User: The target is a META domain-containing protein from Larkinella.

Target sequence: MKLILTLVSAILFMAASCNRQSSSDSTIKPLSATNAAGAYKLVQPASNYEVTLLVTPDSANTEAQNRIAYQISGRSSVNQYFGAIIGTTASDQVQVSAIGSTKMAGPPEAMQFEAAYFKKLQAVKRYELTDSQLRLFVEGETPGVLVYEKEK

Starting nanobody, numbered sequentially: QVQLQESGGGLVQAGGSLRLSCTYSGQTSSIIIVGWFRQAPGKERETVATIQLPGGWTQYADAVKGRFTISRDNAKDTVYLEMNSLKPEDTAVYYCASITRPDSGGDFSNWGQGTQVTVSS

Modelled complex:
């Protein structure tokens, strides 16, 4: 099912549009066995790098389980990476596994971005899921968010 | 559990082309990444190219960008390295290896026995 990825300012367009086929999806959904699956690009933090996230249901997921796992993979600024997201149907809590990656060298700024990205990703504690976005929240001393936009 | 086998090496003139094949067997659904590596005499093994099997994302060493292409054929359980515009410095034994689930912390394993590529000037 194709998700709508565009956020539209409701204030500016509400009076001008009579034929809106779809709107920005802001409805938060609980995680299920399959609903986070898809290909995403990182949009926050903004960077010059095309950081990707492919989310695939774990084959061990069942509809009867409260625990939900997704395998993740992608490219950061330099290396390919992989890991897992583990959550439950009962809460907005998630954990991200240790992140594995290839070990290629790159420019110092790209290597610094990658290290920071992996550190944030491994520190994620909470999620929000919409039709168009996956948002992963880092909590604690240096709070933050990773926002991924689902690709068409 | 996963086994990889290289083929397609040989002798080629500078400027020529070769295609290497890395065929994998066993628990192939566990494979995350396949990489091509090379080792010239007296040198350390170096990464040539990698492909992430979920999603198809590729990465290349600077020395081969624009000349080599890594690709996969899911139906044949094979990853290819298409090598064009070959240079004498590409002469090496070429290996393929994989990263599998459950992962080993990003370390490549399941190394093939290698295939010799010799580029004559």
């Amino acid at each position: 099912m194709k998700l709508i990825l565009t956020l539209v300012s409701a204030i500016l367009f509400m009076a001008a549009s009579c034929n809106r086929q779809s709107s920005s999806d802001s409805t938060i959904k609980p995680l299920s066995a399959t609903n986070a699956a898809g290909a995403y690009k990182l949009v926050q933090p903004a960077s010059n790098y095309e950081v990707t996230l492919l989310v695939t249901p774990d084959s061990a997921n069942t509809e009867a389980q409260n625990r939900i796992a997704y395998q993740i993979s992608g490219r950061s600024s330099v290396n390919q990476y992989f890991g897992a997201i583990i959550g439950t149907t009962a809460s907005d809590q998630v954990q991200v596994s240790a992140i594995g990656s290839t070990k290629m060298a790159g420019p110092p700024e790209a290597m610094q971005f990658e290290a920071a990205y992996f550190k944030k990703l491994q520190a994620v504690k909470r999620y929000e899921l919409t039709d168009s976005q996956l948002r992963l929240f880092v909590e604690g001393e240096t709070p933050g968010v990773l926002v991924y936009e689902k690709e068409k | 559990q996963v086994q990889l086998q290289e083929s397609g090496g040989g002798l080629v003139q500078a400027g020529g082309s070769l295609r290497l094949s890395c065929t994998y067997s066993g628990q192939t659904s566990s494979i995350i990444i396949v990489g091509w590596f090379r080792q010239a005499p007296g040198k350390e093994r170096e990464t040539v190219a990698t492909i992430q099997l979920p999603g198809g994302w590729t990465q290349y060493a600077d020395a081969v960008k624009g000349r080599f292409t890594i690709s996969r054929d899911n139906a044949k359980d094979t990853v290819y390295l298409e090598m064009n515009s070959l240079k004498p410095e590409d002469t090496a034994v070429y290996y393929c290896a994989s990263i599998t689930r459950p992962d080993s912390g990003g370390d490549f394993s399941n190394w093939g026995q290698g295939t010799q590529v010799t580029v004559s000037s």

Advisor: All structures and binding effects here are a model's best guesses, not measurements.

User: Is I33L in the nanobody bad news for binding?

Advisor: Yes, predicted binding suffers badly. I33, in CDR1, rests against the target's F82, and with leucine the model finds no convincing pose. Both are hydrophobic, so the fit probably depends on shape.

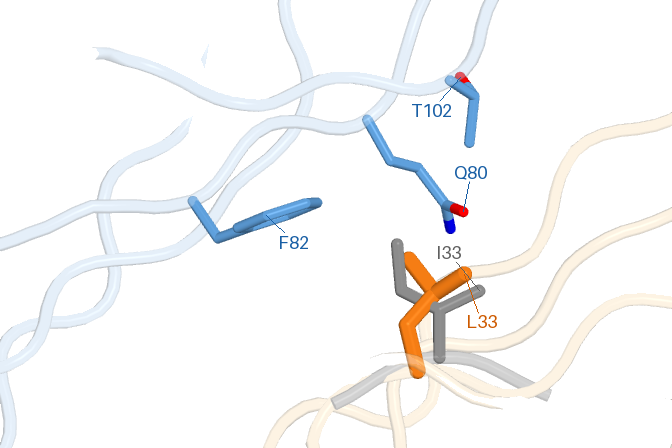
I33L near target Q80, F82 and T102, with the old side chain gray, the new one orange and target residues blue. Dashes in these pictures mark polar contacts in a single prediction; only those that persist from model to model count as bonds in the text.

User: How would you characterise the impact of W57M on the bound state?

Advisor: It is predicted to be stabilised, so this mutant becomes the incumbent. In CDR2, tryptophan lies against target R75 and Q80. Methionine lies against R75 and T52 and keeps the backbone hydrogen bond to Q80, while the binder's Q59 shifts a hydrogen bond from the backbone of target V78 to that of Q80. A flexible hydrophobic chain may settle here more easily than a rigid ring.

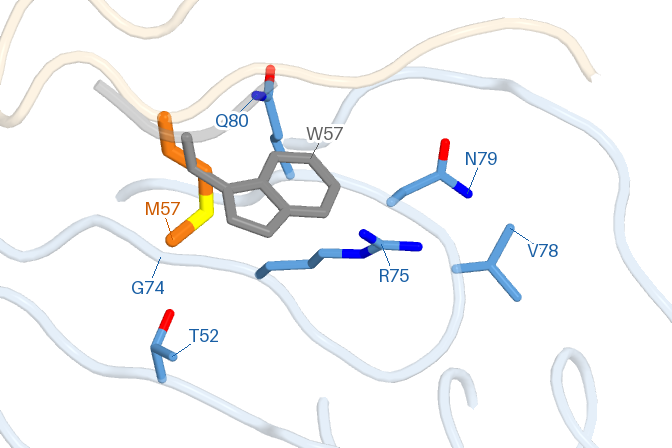
W57M with target T52, G74, R75, V78, N79 and Q80.

User: Does G105R disrupt association with the target?

Advisor: No, predicted association is promoted, and the incumbent now includes R105. Both residues hydrogen-bond to target K103 through this CDR3 position's backbone, so the contacts don't explain the gain. Replacing glycine may steady the loop.

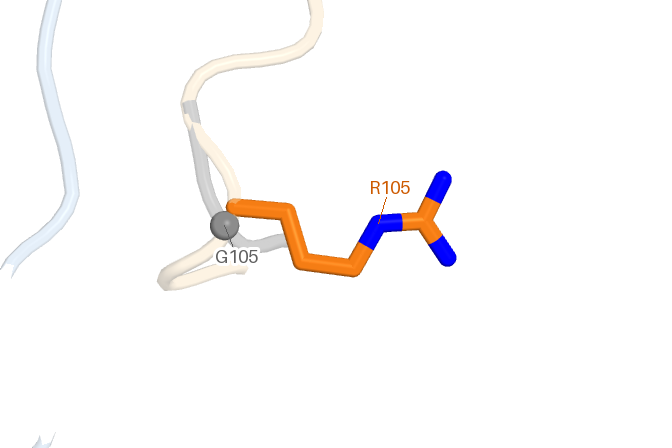
G105R, with no target residue close enough to draw.

User: Are M57E and I99V together bad news?

Advisor: Yes, predicted binding falls sharply. Glutamate keeps the backbone bond to target Q80 but loses methionine's packing against T52 and R75. In CDR3, valine still meets target F82, while R105 loses its bond to target K103. Lost hydrophobic packing is a plausible cause, though neither mutation is isolated.

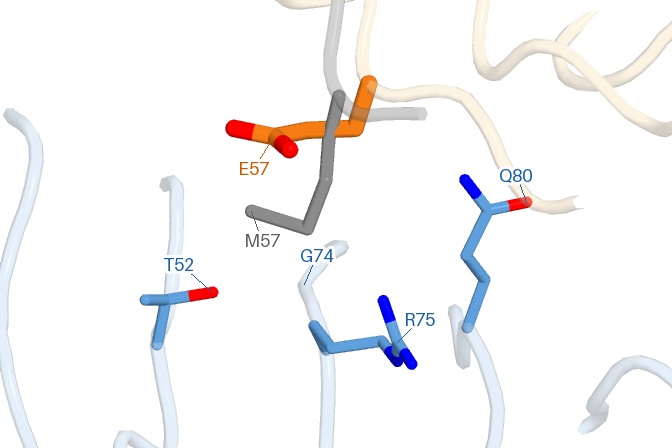
M57E with target T52, G74, R75 and Q80.

User: What does F108H do to the bound state?

Advisor: It is strongly destabilised in the prediction. F108, in CDR3, sits against target T102, and the histidine mutant has no reliable pose. A smaller, more polar ring may cover the threonine poorly.

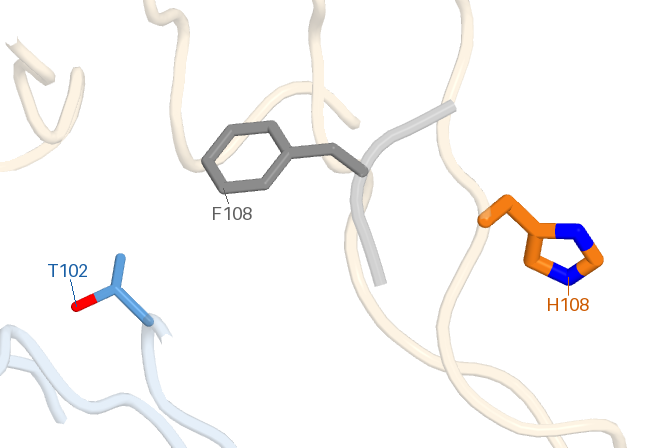
F108H overlaid on the earlier design's pose, with target T102.

User: Does T58S disrupt association?

Advisor: No, predicted association is essentially unaffected, and the incumbent stays. Either side chain at this CDR2 position only grazes target Q80, so the lost methyl group seems to matter little.

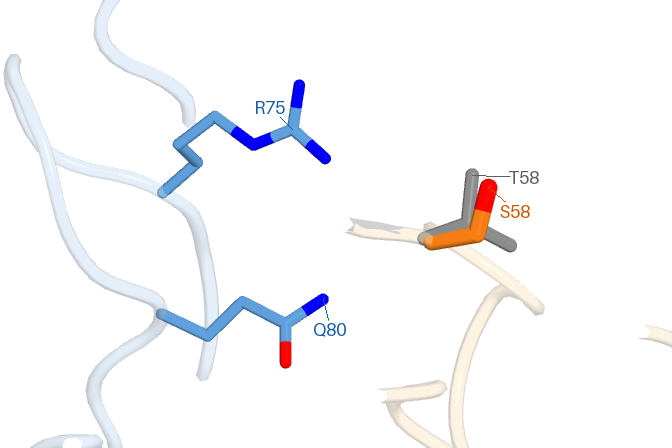
T58S with target R75 and Q80.

User: Is P54F bad news for binding?

Advisor: Yes, modelled binding is much weaker. This CDR2 proline just brushes target L54 and S73. Phenylalanine reaches target T56, but the binder's Q52 loses its hydrogen bond to the backbone of target Y81. Proline may hold the loop in a shape worth more than the new contact.

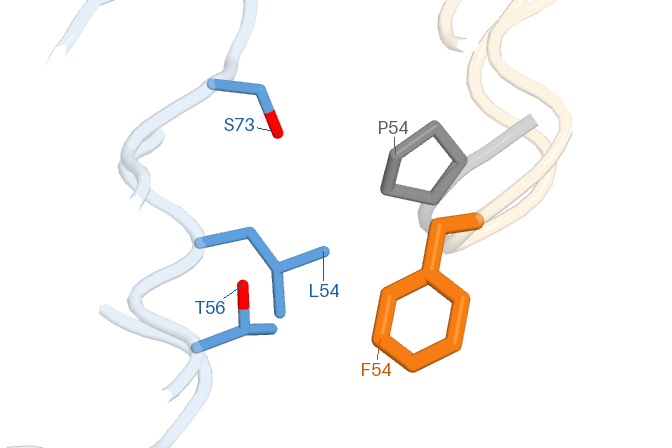
P54F with target L54, T56 and S73.

User: How do Q52M and T58S together affect the bound state?

Advisor: It is predicted to be stabilised, and both mutations join the incumbent. In CDR2, Q52 contacts target S73 and hydrogen-bonds to the Y81 backbone. Methionine gives up that bond and lies against both S73 and Q80, while S58 remains peripheral. Since T58S alone is neutral, the gain probably comes from methionine's packing across the target's strands.

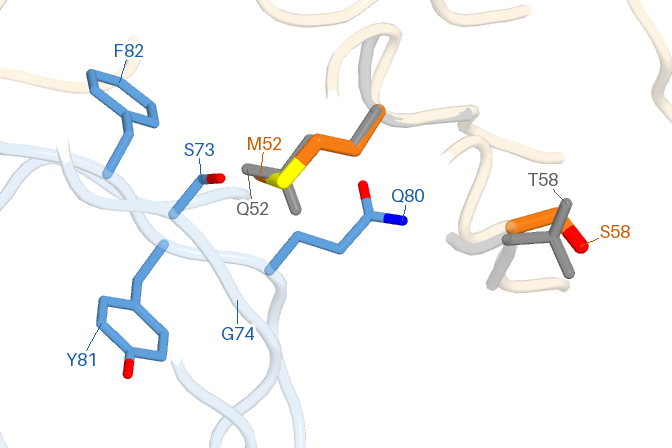
Q52M and T58S with target S73, G74, Q80, Y81 and F82.

User: Do S58R and D103I disrupt association?

Advisor: Yes, predicted association is severely disrupted. Arginine, like serine, hardly reaches target Q80, and isoleucine in CDR3 meets target F82 as aspartate does. However, R105 loses its backbone bond to target K103. CDR3 may shift, but either mutation could be responsible.

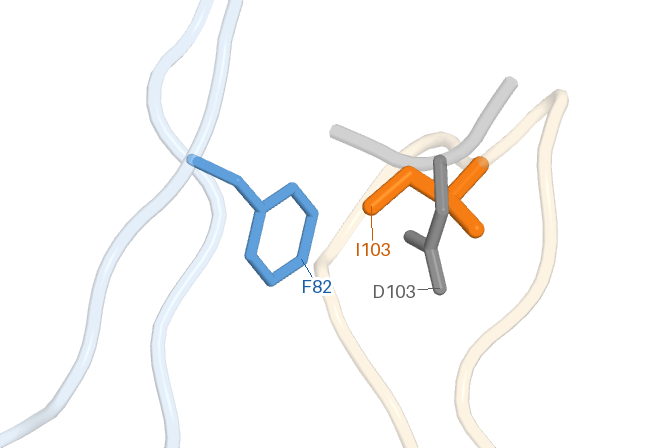
D103I with target F82.

User: Are I51P and G55A bad news?

Advisor: Yes, predicted binding suffers heavily. I51 and G55 only skim target Q80 and L54 respectively, yet the mutant cannot be placed with confidence. Adding a proline and removing a glycine both restrict the backbone, so either could distort CDR2.

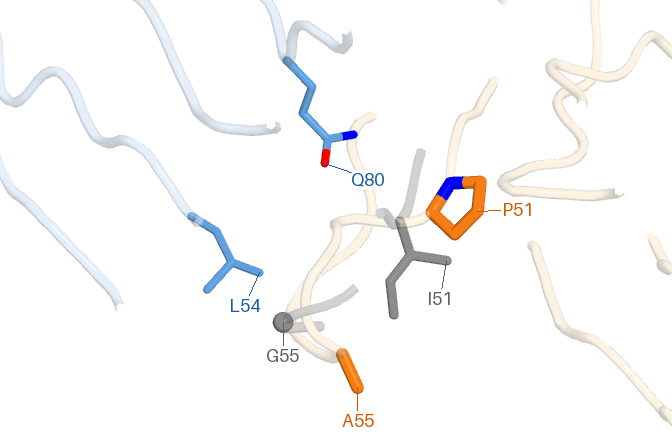
I51P and G55A with target L54 and Q80.

User: What is the impact of T50I with Q59V on the bound state?

Advisor: The model has it greatly destabilised. In CDR2, T50 hydrogen-bonds to target Q80, while Q59 hydrogen-bonds to T102 and nestles against Q80 and M104. The mutant has no trustworthy pose. Neither new side chain can form hydrogen bonds, a likely cause, though their effects can't be separated.

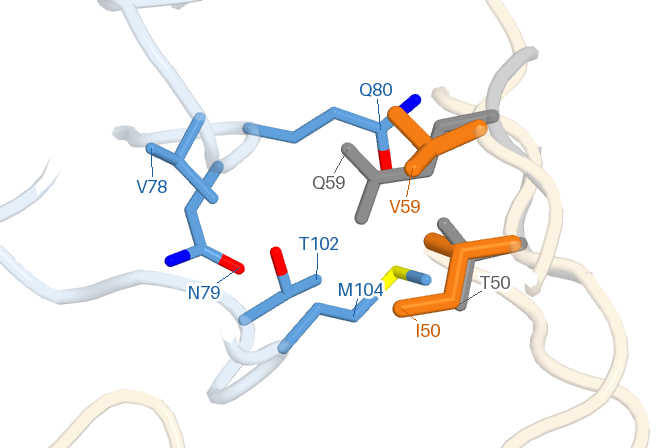
Q59V and T50I overlaid on the earlier design's pose, with target V78, N79, Q80, T102 and M104.

User: Does I33V disrupt association?

Advisor: Yes, predicted association is weakened. Valine still touches target F82, but the binder's D103 no longer does, and T50 gains contact with target T102. Valine keeps the branching next to the backbone that leucine lacks, which may preserve the pose, but it probably fills the space less well than isoleucine.

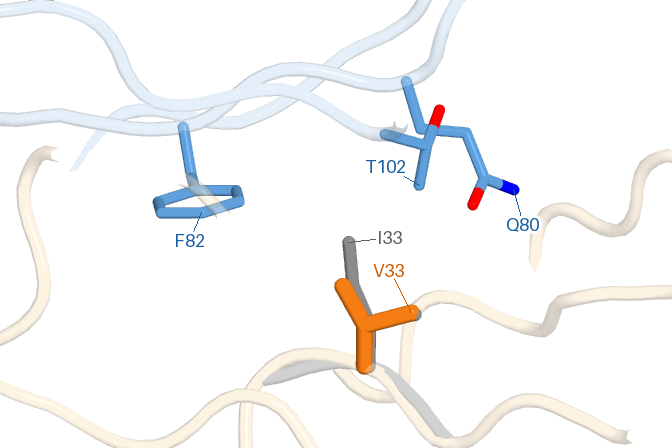
I33V with target Q80, F82 and T102.

User: Is D103S bad news for binding?

Advisor: No, the prediction is neutral, and the incumbent keeps D103. Serine touches target F82 just as aspartate does, suggesting that the negative charge is dispensable.

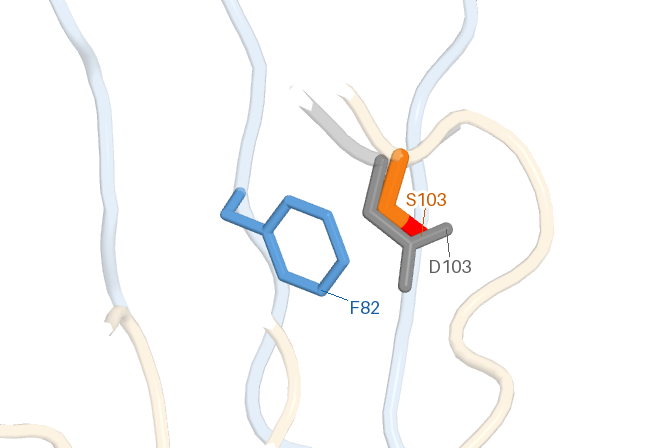
D103S with target F82.

User: How would you characterise the bound state with M57T and Q59Y?

Advisor: It is predicted to be far less stable. Threonine keeps the backbone bond to target Q80 but loses the incumbent's packing against G74 and R75. Tyrosine retains contact with target M104 but loses Q80 and the hydrogen bond to T102. The binder's framework T47 also parts from M104, and its D103 from F82. Either mutation could contribute to this thinner interface.

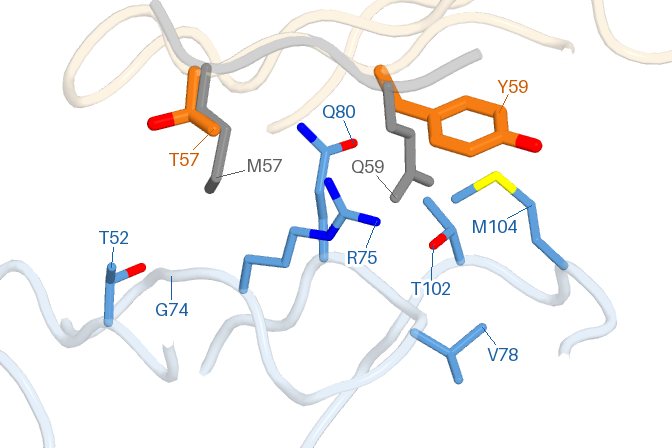
Q59Y and M57T with target T52, G74, R75, V78, Q80, T102 and M104.

User: Do I32N and R105K disrupt association?

Advisor: Yes, modelled association drops steeply. I32, in CDR1, leans on target F82, which polar asparagine scarcely reaches. With lysine, the backbone bond to target K103 is gone, and the binder's D103 also leaves F82. Uncovering that ring may be costly, but the blame can't be assigned to one mutation.

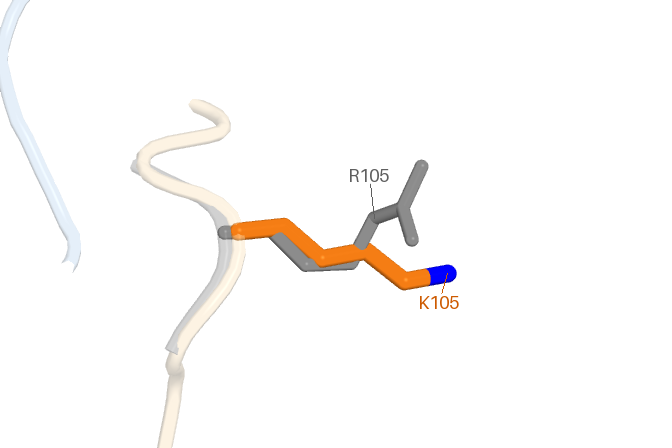
R105K, with no target residue close enough to draw.

User: Is S58D bad news?

Advisor: No, predicted binding is about the same, so S58 stays. Aspartate, like serine and threonine, makes only glancing contact with target Q80, which probably explains the tolerance.

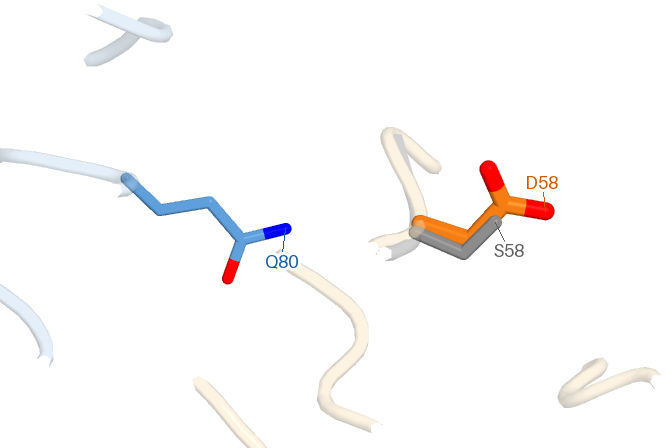
S58D with target Q80.

User: What does I33Y do to the bound state?

Advisor: It is heavily destabilised in the model. Isoleucine's contact with target F82 gives way to no credible pose. Tyrosine is probably too bulky for a site where leucine and valine also fall short.

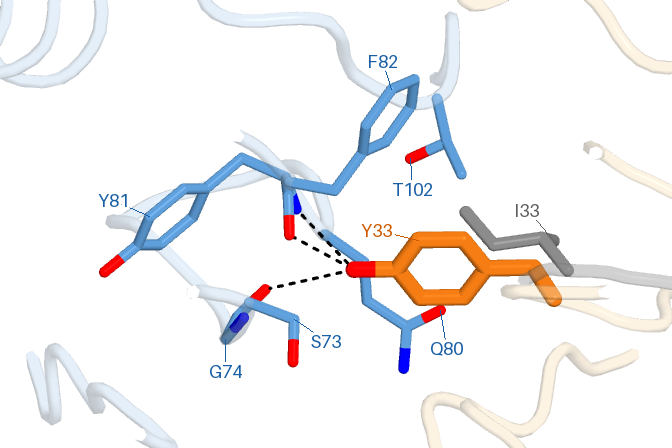
I33Y with target S73, G74, Q80, Y81, F82 and T102.

User: Which design comes out best, and what does this target want?

Advisor: The best carries Q52M, W57M, T58S and G105R. It has a confidently modelled interface and is predicted to bind far better than the start.

Final sequence: QVQLQESGGGLVQAGGSLRLSCTYSGQTSSIIIVGWFRQAPGKERETVATIMLPGGMSQYADAVKGRFTISRDNAKDTVYLEMNSLKPEDTAVYYCASITRPDSRGDFSNWGQGTQVTVSS

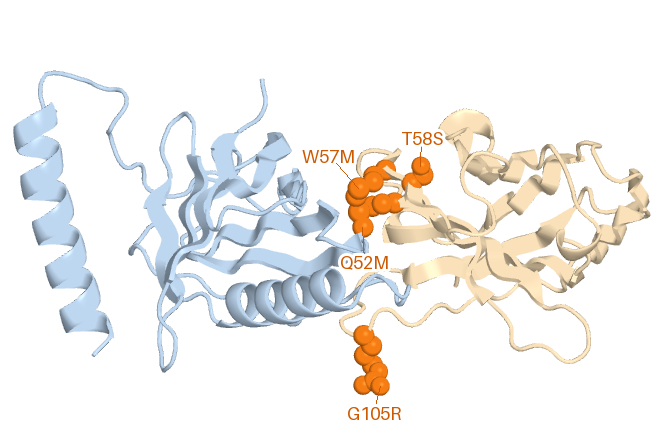
The final complex, target pale blue and binder pale orange, with side chains that differ from the start as orange spheres.

The predictions favor close hydrophobic packing around target F82 from the binder's I32, I33 and I99, with isoleucine preferred over every alternative tried at 33. Aspartate or serine serves at binder position 103, beside the same ring. They favor flexible methionines at binder positions 52 and 57, against target S73, G74, R75 and Q80, and phenylalanine at 108, against T102.

The favored design also keeps polar partners: binder T50 and the M57 backbone for target Q80, Q59 for T102, R101 for Q71, and the R105 backbone for K103. Binder position 58 accepts threonine, serine or aspartate.

The predictions argue against reshaping binder position 33, histidine at 108 and phenylalanine in place of P54. Less certainly, because the evidence comes from paired mutations, they discourage polar residues at 32 and 57, removing the hydrogen-bonding side chains at 50 and 59, and restricting the CDR2 backbone at 51 and 55.